Engineer: The target is a bacterial DUF2914 domain-containing protein: MCEGIKDHRPRDEAIVFSIRLGSIYCFTDFEPVPDKTNIYHRWFIRDKLRTERKLPVKPARWSTFSKIRLLKGDKGPWRVEITDQQGIIFQTLRFSVTD

The starting binder is a nanobody, numbered sequentially along its chain: EVQLVESGGGLVQPGRSLTLSCAASGFSFSLYRKGWYRQAPGKQRELVAAISGRSTYYADSVKGRFTISRDNAKNSIYLQMNSLRPEDTALYYCALERLLRLRGGYNPFDYWGQGTQVTVSS

A model of the two together, with the target as the first chain:
């Protein structure tokens, strides 16, 4: 789940974040992990890919996260696609950034 | 992106054999359970055989007659069907089930081919 905190665990399922937070975190927890592999956090703003983070996961359970620094002009609709190594989506997390 | 293509179906007489093939693209087989399913007219789709790691599964109705195998280098799975019977007549699908799971997320995954018809008739 995406959050405007540095904590690795979900704290808030808010759909709207203030741009004044400076950063947004996406935390994901995988279980089971059958073999070592990579997953991706693909961050989009206004339907354009902003960044893609390749994150290793290891057996038997693995928590990982990525972070995006909010810049000027980053208000608007965002999503994070969480995918396996082949690009197949586990979940899409949507949120908005406002004042 | 993800594509499963079955082949090898056809019309055969009872007692004959067929080999079904399924070629997959874009997959790491170690992260997926691989299976063959079938659906006869008016019946629910049923699992026929599956392979995951070194373990195999066969439905009771095909045990001893059908063999699932894989070729990781060709990203393919196979179903050898021997001693075919009229009740084996069905549309046969290969499928992949993702074993890697996101906790607390929505994980709705099987990938399916389009199917290949097997008809066993005299």
């Amino acid at each position: 789940m995406c959050e405007g905190i540095k904590d690795h665990r979900p704290r808030d399922e808010a759909i709207v974040f203030s741009i004044r937070l400076g950063s947004i975190y996406c935390f994901t927890d995988f279980e089971p992990v059958p073999d070592k592999t990579n997953i991706y956090h693909r961050w989009f703003i206004r339907d354009k890919l902003r960044t893609e983070r390749k994150l290793p996961v290891k057996p038997a359970r693995w928590s990982t996260f990525s972070k995006i620094r909010l810049l000027k002009g980053d208000k608007g609709p965002w999503r994070v696609e969480i995918t396996d190594q082949q690009g197949i989506i586990f979940q899409t997390l949507r949120f908005s950034v406002t004042d | 992106e993800v594509q499963l293509v079955e082949s090898g179906g056809g019309l055969v007489q009872p007692g004959r054999s067929l080999t079904l093939s399924c070629a997959a693209s874009g997959f790491s087989f170690s992260l997926y359970r691989k299976g063959w399913y079938r659906q006869a007219p008016g019946k629910q789709r049923e699992l026929v055989a599956a392979i995951s790691g070194r373990s195999t599964y066969y439905a009771d109705s095909v045990k001893g007659r059908f063999t699932i195998s894989r070729d990781n280098a060709k990203n393919s799975i196979y179903l050898q069907m021997n001693s075919l019977r009229p009740e084996d007549t069905a549309l046969y699908y290969c499928a992949l089930e993702r074993l890697l799971r996101l906790r607390g997320g929505y994980n709705p995954f099987d990938y399916w081919g389009q199917g290949t018809q097997v008809t066993v008739s005299s």

Analyst: All structures and binding outcomes here are predictions, with no experimental measurements behind them.

Engineer: The first step is Y32->F in the binder's CDR1. Is binding increased, decreased or unchanged?

Analyst: Predicted binding is decreased. The tyrosine only grazes target D84, Q86 and I88, yet with phenylalanine the binder has no reliable placement. The missing hydroxyl may matter beside those polar residues, but such light contacts don't establish that.

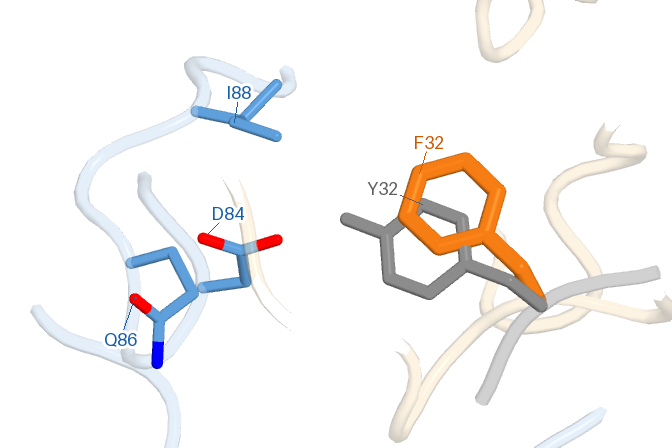
Y32->F is shown with the old side chain in gray, the new one in orange, and target D84, Q86 and I88 in blue. These views use one predicted model apiece and draw its polar contacts as dashes; the text follows the consensus of the predictions, so the two can differ.

Engineer: Is L102->Y in CDR3 enhancing, neutral or detrimental for affinity?

Analyst: Detrimental, as modelled. Leucine nestles against target T28, F30, I82 and F90, a largely hydrophobic patch, while tyrosine yields no trustworthy pose. Its larger ring and polar tip probably fit that patch poorly.

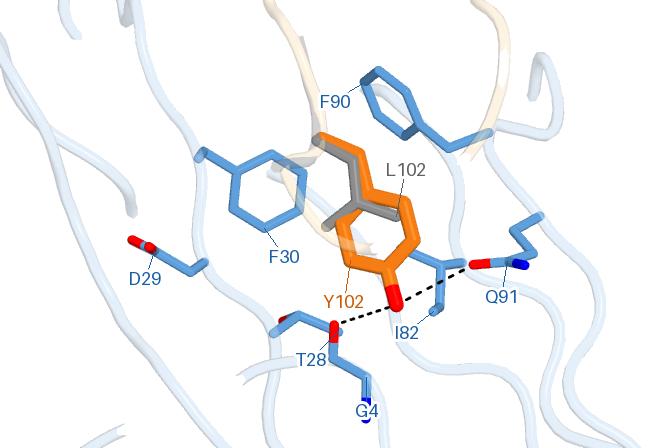
L102->Y is shown among target T28, F30, I82 and F90.

Engineer: Rate R101->Y, also in CDR3, as positive, negative or null for affinity.

Analyst: Negative, most likely, going by the prediction. The arginine rests on target P32, and its backbone hydrogen-bonds to the backbones of target E31 and P32. Tyrosine could in principle keep those bonds, yet the pose becomes uncertain, suggesting that the side chain matters too.

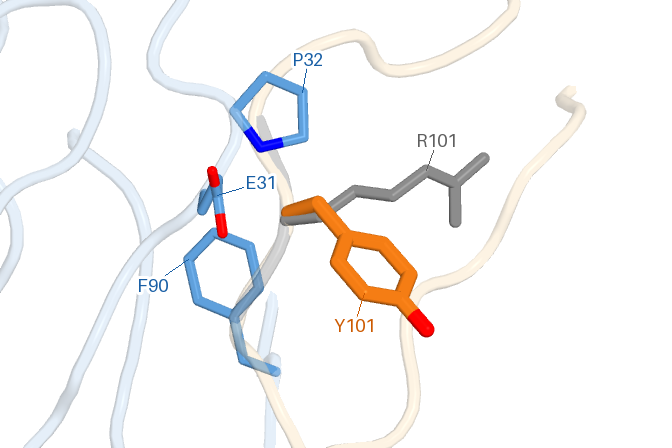
R101->Y appears beside target E31, P32 and F90.

Engineer: What does G105->N in CDR3 do to affinity?

Analyst: It raises the predicted affinity, and this design becomes the running best. Glycine just brushes target Q91, whereas asparagine hydrogen-bonds to the backbone of target F90, plausibly giving the loop another anchor. Binder F27 also comes to rest on target Q86, and binder L31 on target D35.

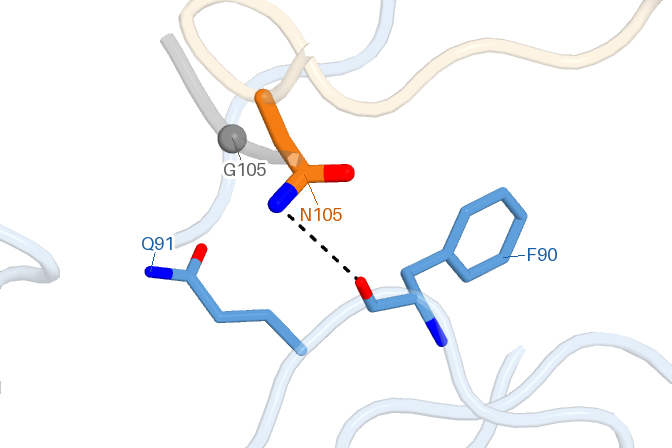
G105->N is drawn with target F90 and Q91.

Engineer: With N107->R in CDR3, is binding increased, decreased or unchanged?

Analyst: Sharply decreased, in the prediction. Asparagine makes only glancing contact with target F90, and arginine leaves the binder without a dependable pose. A long, charged side chain may be hard to accommodate beside this hydrophobic surface.

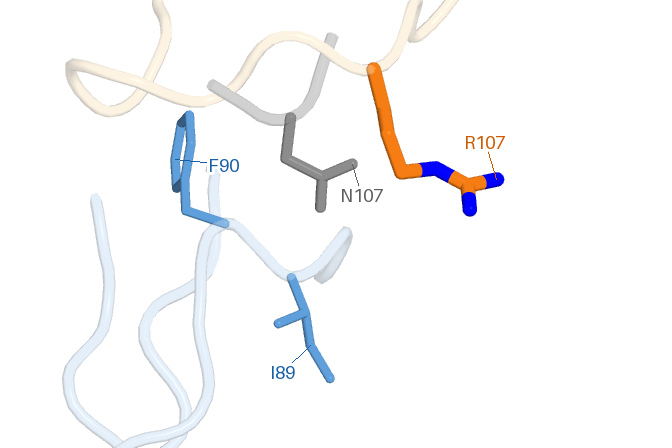
N107->R is laid onto the earlier design's pose, beside target I89 and F90.

Engineer: How would you classify Y106->T, next door in CDR3: enhancing, neutral or detrimental?

Analyst: Detrimental to computed affinity. Neither residue stays in contact with the target, and binder Y111 even gains packing against target I88. The contacts don't explain this loss.

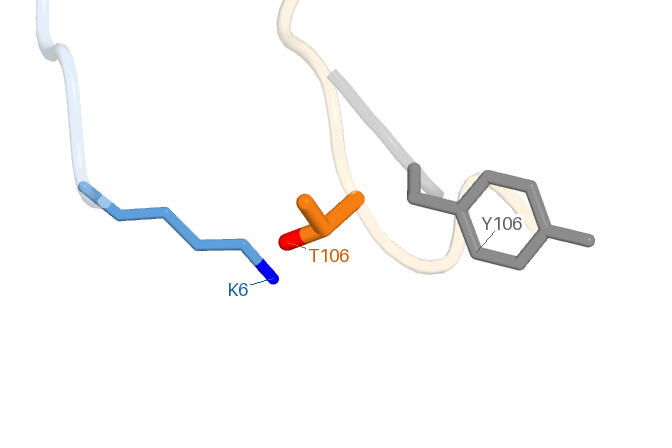
Y106->T is shown with target K6.

Engineer: Is N107->I positive, negative or null?

Analyst: Strongly negative for expected affinity. Asparagine's light touch on target F90 gives way to a complex that can't be placed with confidence. Since both a charged and a hydrophobic replacement fail, I infer that this loop position suits asparagine's small polar side chain or its backbone preferences.

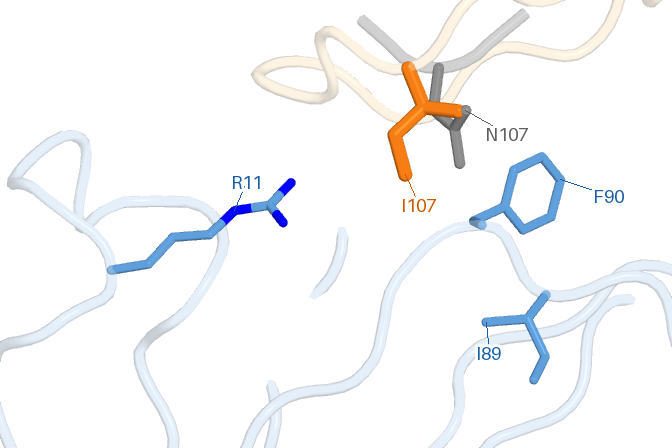
N107->I appears with target R11, I89 and F90.

Engineer: What does R101->N do to the binder's affinity?

Analyst: It lowers the modelled affinity greatly. The backbone hydrogen bonds to target E31 and P32 survive, but the packing against P32 goes. Binder F27 also leaves target Q86, and binder R98 loses its hydrogen bond to the backbone of target I88. Taken with the tyrosine result, this suggests that arginine's flexible reach or its charge helps seat the loop.

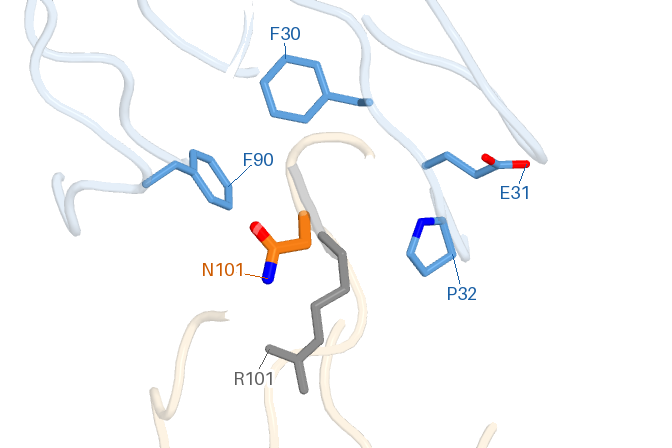
R101->N is drawn beside target F30, E31, P32 and F90.

Engineer: The next step is L99->V in CDR3. Is binding increased, decreased or unchanged?

Analyst: Predicted binding is greatly decreased. Leucine lies against target P34, while the valine variant has no convincing pose. Valine is shorter and branches closer to the backbone, which may change how the loop meets the proline ring.

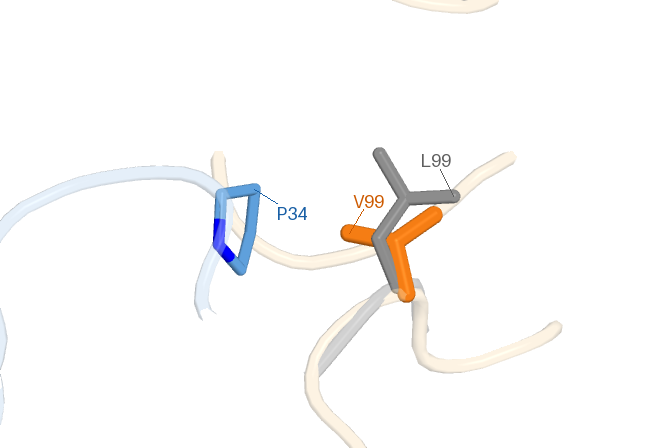
L99->V is shown next to target P34.

Engineer: Is K34->Q in CDR1 enhancing, neutral or detrimental?

Analyst: Strongly enhancing for predicted affinity, so it joins G105->N in the running best. Neither lysine nor glutamine has a lasting contact with the target. Elsewhere, binder V2 now packs against target Q86 and the backbone of binder G26 hydrogen-bonds to it, replacing the contact from binder F27. Binder S30 also settles against target D35. The benefit looks indirect, perhaps because removing the charge changes how CDR1 sits.

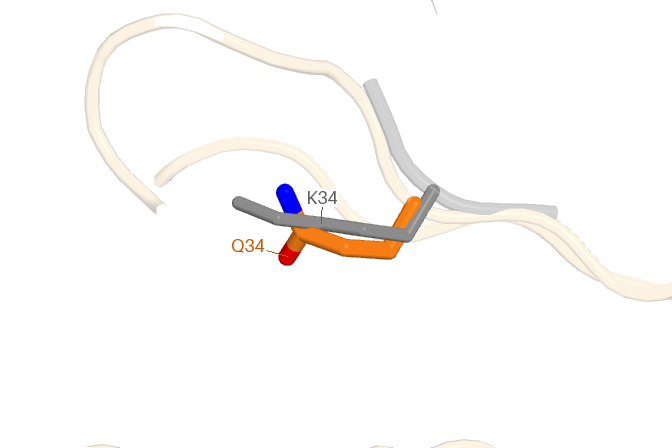
K34->Q is shown with no target residue close enough to draw.

Engineer: On that background, rate L99->V as positive, negative or null.

Analyst: Negative, most likely, with a large drop in computed affinity. Valine keeps leucine's contact with target P34, but the binder shifts. Binder V2 and G26 lose their contacts with target Q86, and binder S30 loses its hydrogen bond to target D35. Leucine's shape seems to help position the wider interface.

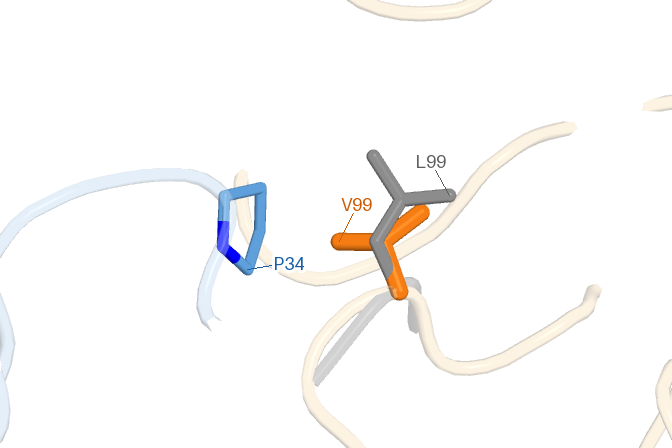
L99->V is drawn against target P34.

Engineer: What does L100->S in CDR3 do to affinity?

Analyst: It lowers it steeply, according to the prediction. Leucine sits among target F30, V33, P34 and F90, and no credible pose emerges with serine. A small polar side chain probably can't fill that hydrophobic patch.

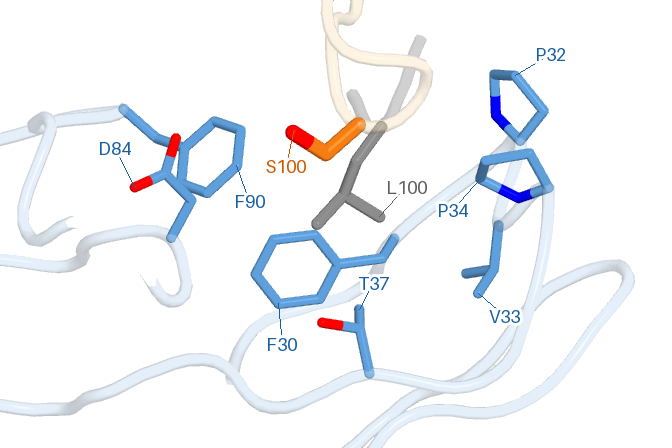
L100->S is laid onto the earlier design's pose, among target F30, V33, P34 and F90.

Engineer: With L102->Y on the present running best, is binding increased, decreased or unchanged?

Analyst: Modelled binding is greatly decreased. Here leucine contacts target T28, F30, I82, F90 and Q91, and tyrosine again leaves the placement unresolved. Failure on both backgrounds points to a local mismatch of size or polarity.

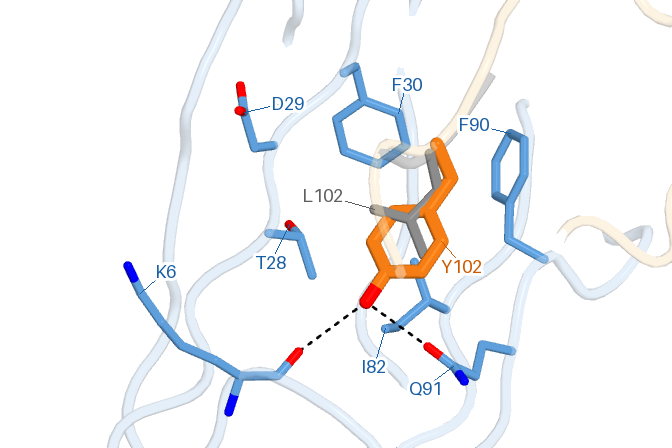
L102->Y appears among target T28, F30, I82, F90 and Q91.

Engineer: Classify S30->N in CDR1: enhancing, neutral or detrimental?

Analyst: Highly detrimental to expected affinity. Like serine, asparagine hydrogen-bonds to target D35 and packs against it. However, binder V2 and G26 lose their hold on target Q86. The larger residue may nudge CDR1, though its own contacts don't account for so large a drop.

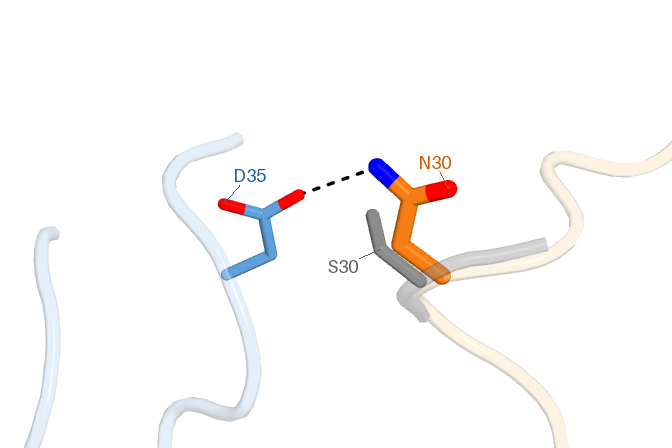
S30->N is shown beside target D35.

Engineer: Would you rate D110->F in CDR3 positive, negative or null?

Analyst: Positive, most likely, for predicted affinity, and it is carried into the running best. Neither residue steadily touches the target. Binder N107 trades its packing on target F90 for hydrogen bonds to the backbone of target I89 and F90, while binder V2 and G26 let go of target Q86. The mutation may help by reshaping CDR3, and those Q86 contacts appear dispensable.

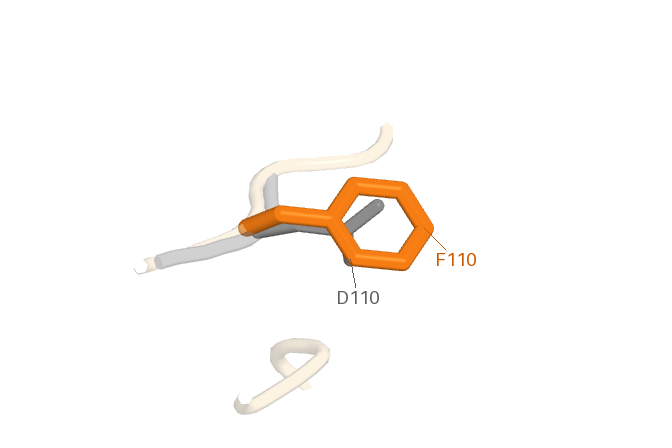
D110->F is shown with no target residue near enough to include.

Engineer: What does F109->N in CDR3 do to affinity?

Analyst: It lowers the computed affinity by a wide margin. Phenylalanine leans on target I88, while asparagine makes no sustained contact, so the lost hydrophobic packing is a likely cause. Binder L31, R98 and L102 also lose packing against target D35, D84 and Q91, respectively. New contacts from binder V2, L31 and Y32 to target I88, P34 and D84, in that order, don't compensate.

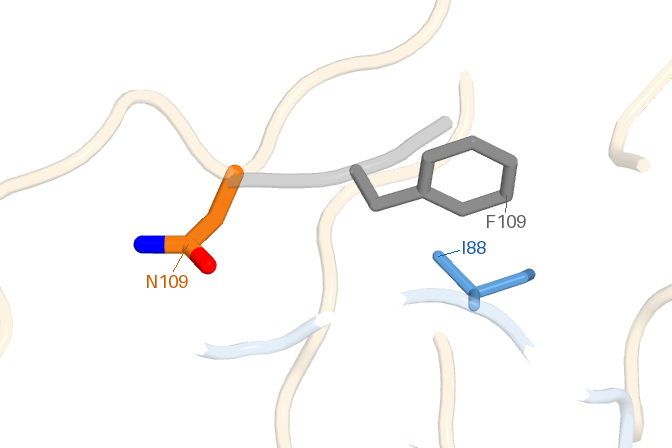
F109->N is drawn with target I88.

Engineer: Does R98->Y in CDR3 leave binding increased, decreased or unchanged?

Analyst: Heavily decreased, as predicted. Arginine forms a salt bridge with target D84, packs against target D84 and F90, and hydrogen-bonds to the backbone of target I88. Tyrosine merely skims target Q91 in a displaced pose. Binder L31 comes off target D35, and binder N107 loses its bonds to the target backbone. A neutral ring can't supply the charge pairing, which probably helps fix the binder in place.

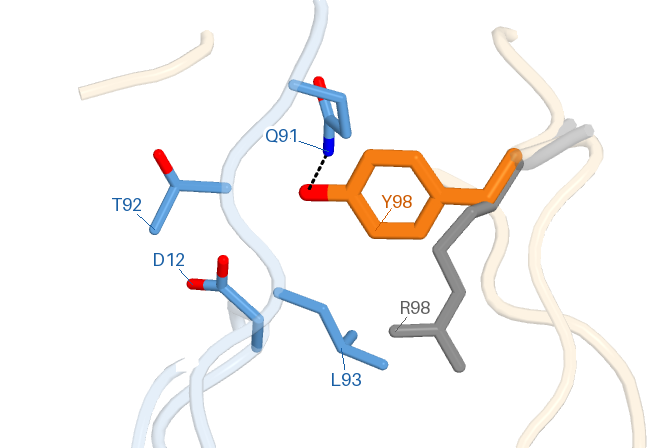
R98->Y is shown with the old binder laid onto the new pose, near target D12, Q91, T92 and L93.

Engineer: Is R98->F enhancing, neutral or detrimental?

Analyst: Severely detrimental to modelled affinity. With arginine's links to target D84, I88 and F90 removed, no reliable pose remains. Both aromatic replacements suggest that this site needs arginine's charge and hydrogen-bonding reach.

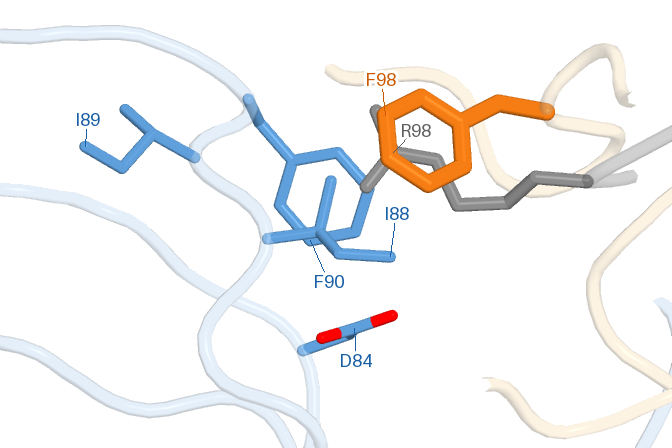
R98->F appears beside target D84, I88, I89 and F90.

Engineer: Which design is best overall?

Analyst: G105->N/K34->Q/D110->F, which is predicted to bind far better than the starting nanobody: EVQLVESGGGLVQPGRSLTLSCAASGFSFSLYRQGWYRQAPGKQRELVAAISGRSTYYADSVKGRFTISRDNAKNSIYLQMNSLRPEDTALYYCALERLLRLRGNYNPFFYWGQGTQVTVSS

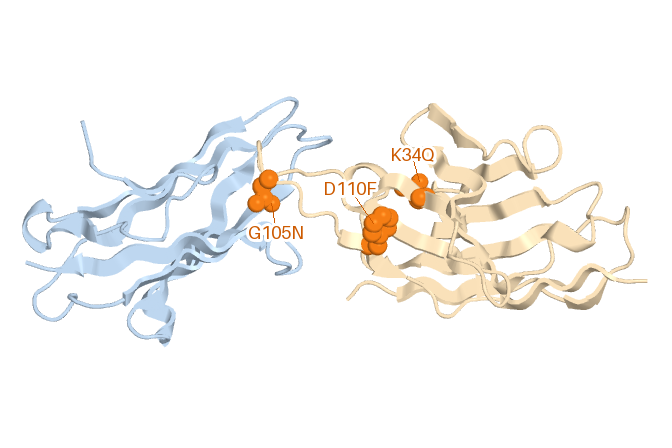
The whole final complex is shown with the target in pale blue, the binder in pale orange, and the side chains that differ from the start as orange spheres.

Engineer: What does this target want from a binder?

Analyst: The predictions favor an interface carried by CDR3. They prefer arginine at binder position 98, paired with target D84, and leucines at 99, 100 and 102 across the hydrophobic surface around target F30, P34 and F90. They also favor arginine at 101 against target P32 and phenylalanine at 109 against target I88. Binder R103 forms salt bridges with target D29 and E31, though no step tests it.

Around that core, they favor small polar residues: in the final design, binder S30 hydrogen-bonds to target D35, binder N105 rests on target Q91, and binder N107 bonds to the backbone of target I89 and F90. Binder Q34 and F110 seem to help indirectly, so positions outside the contact surface deserve attention.

The predictions argue against shrinking binder L99 or L100, putting tyrosine at 102, replacing the arginines at 98 and 101, or making 109 polar. They also warn against assuming that a residue with little target contact, such as binder Y32 or Y106, is free to change.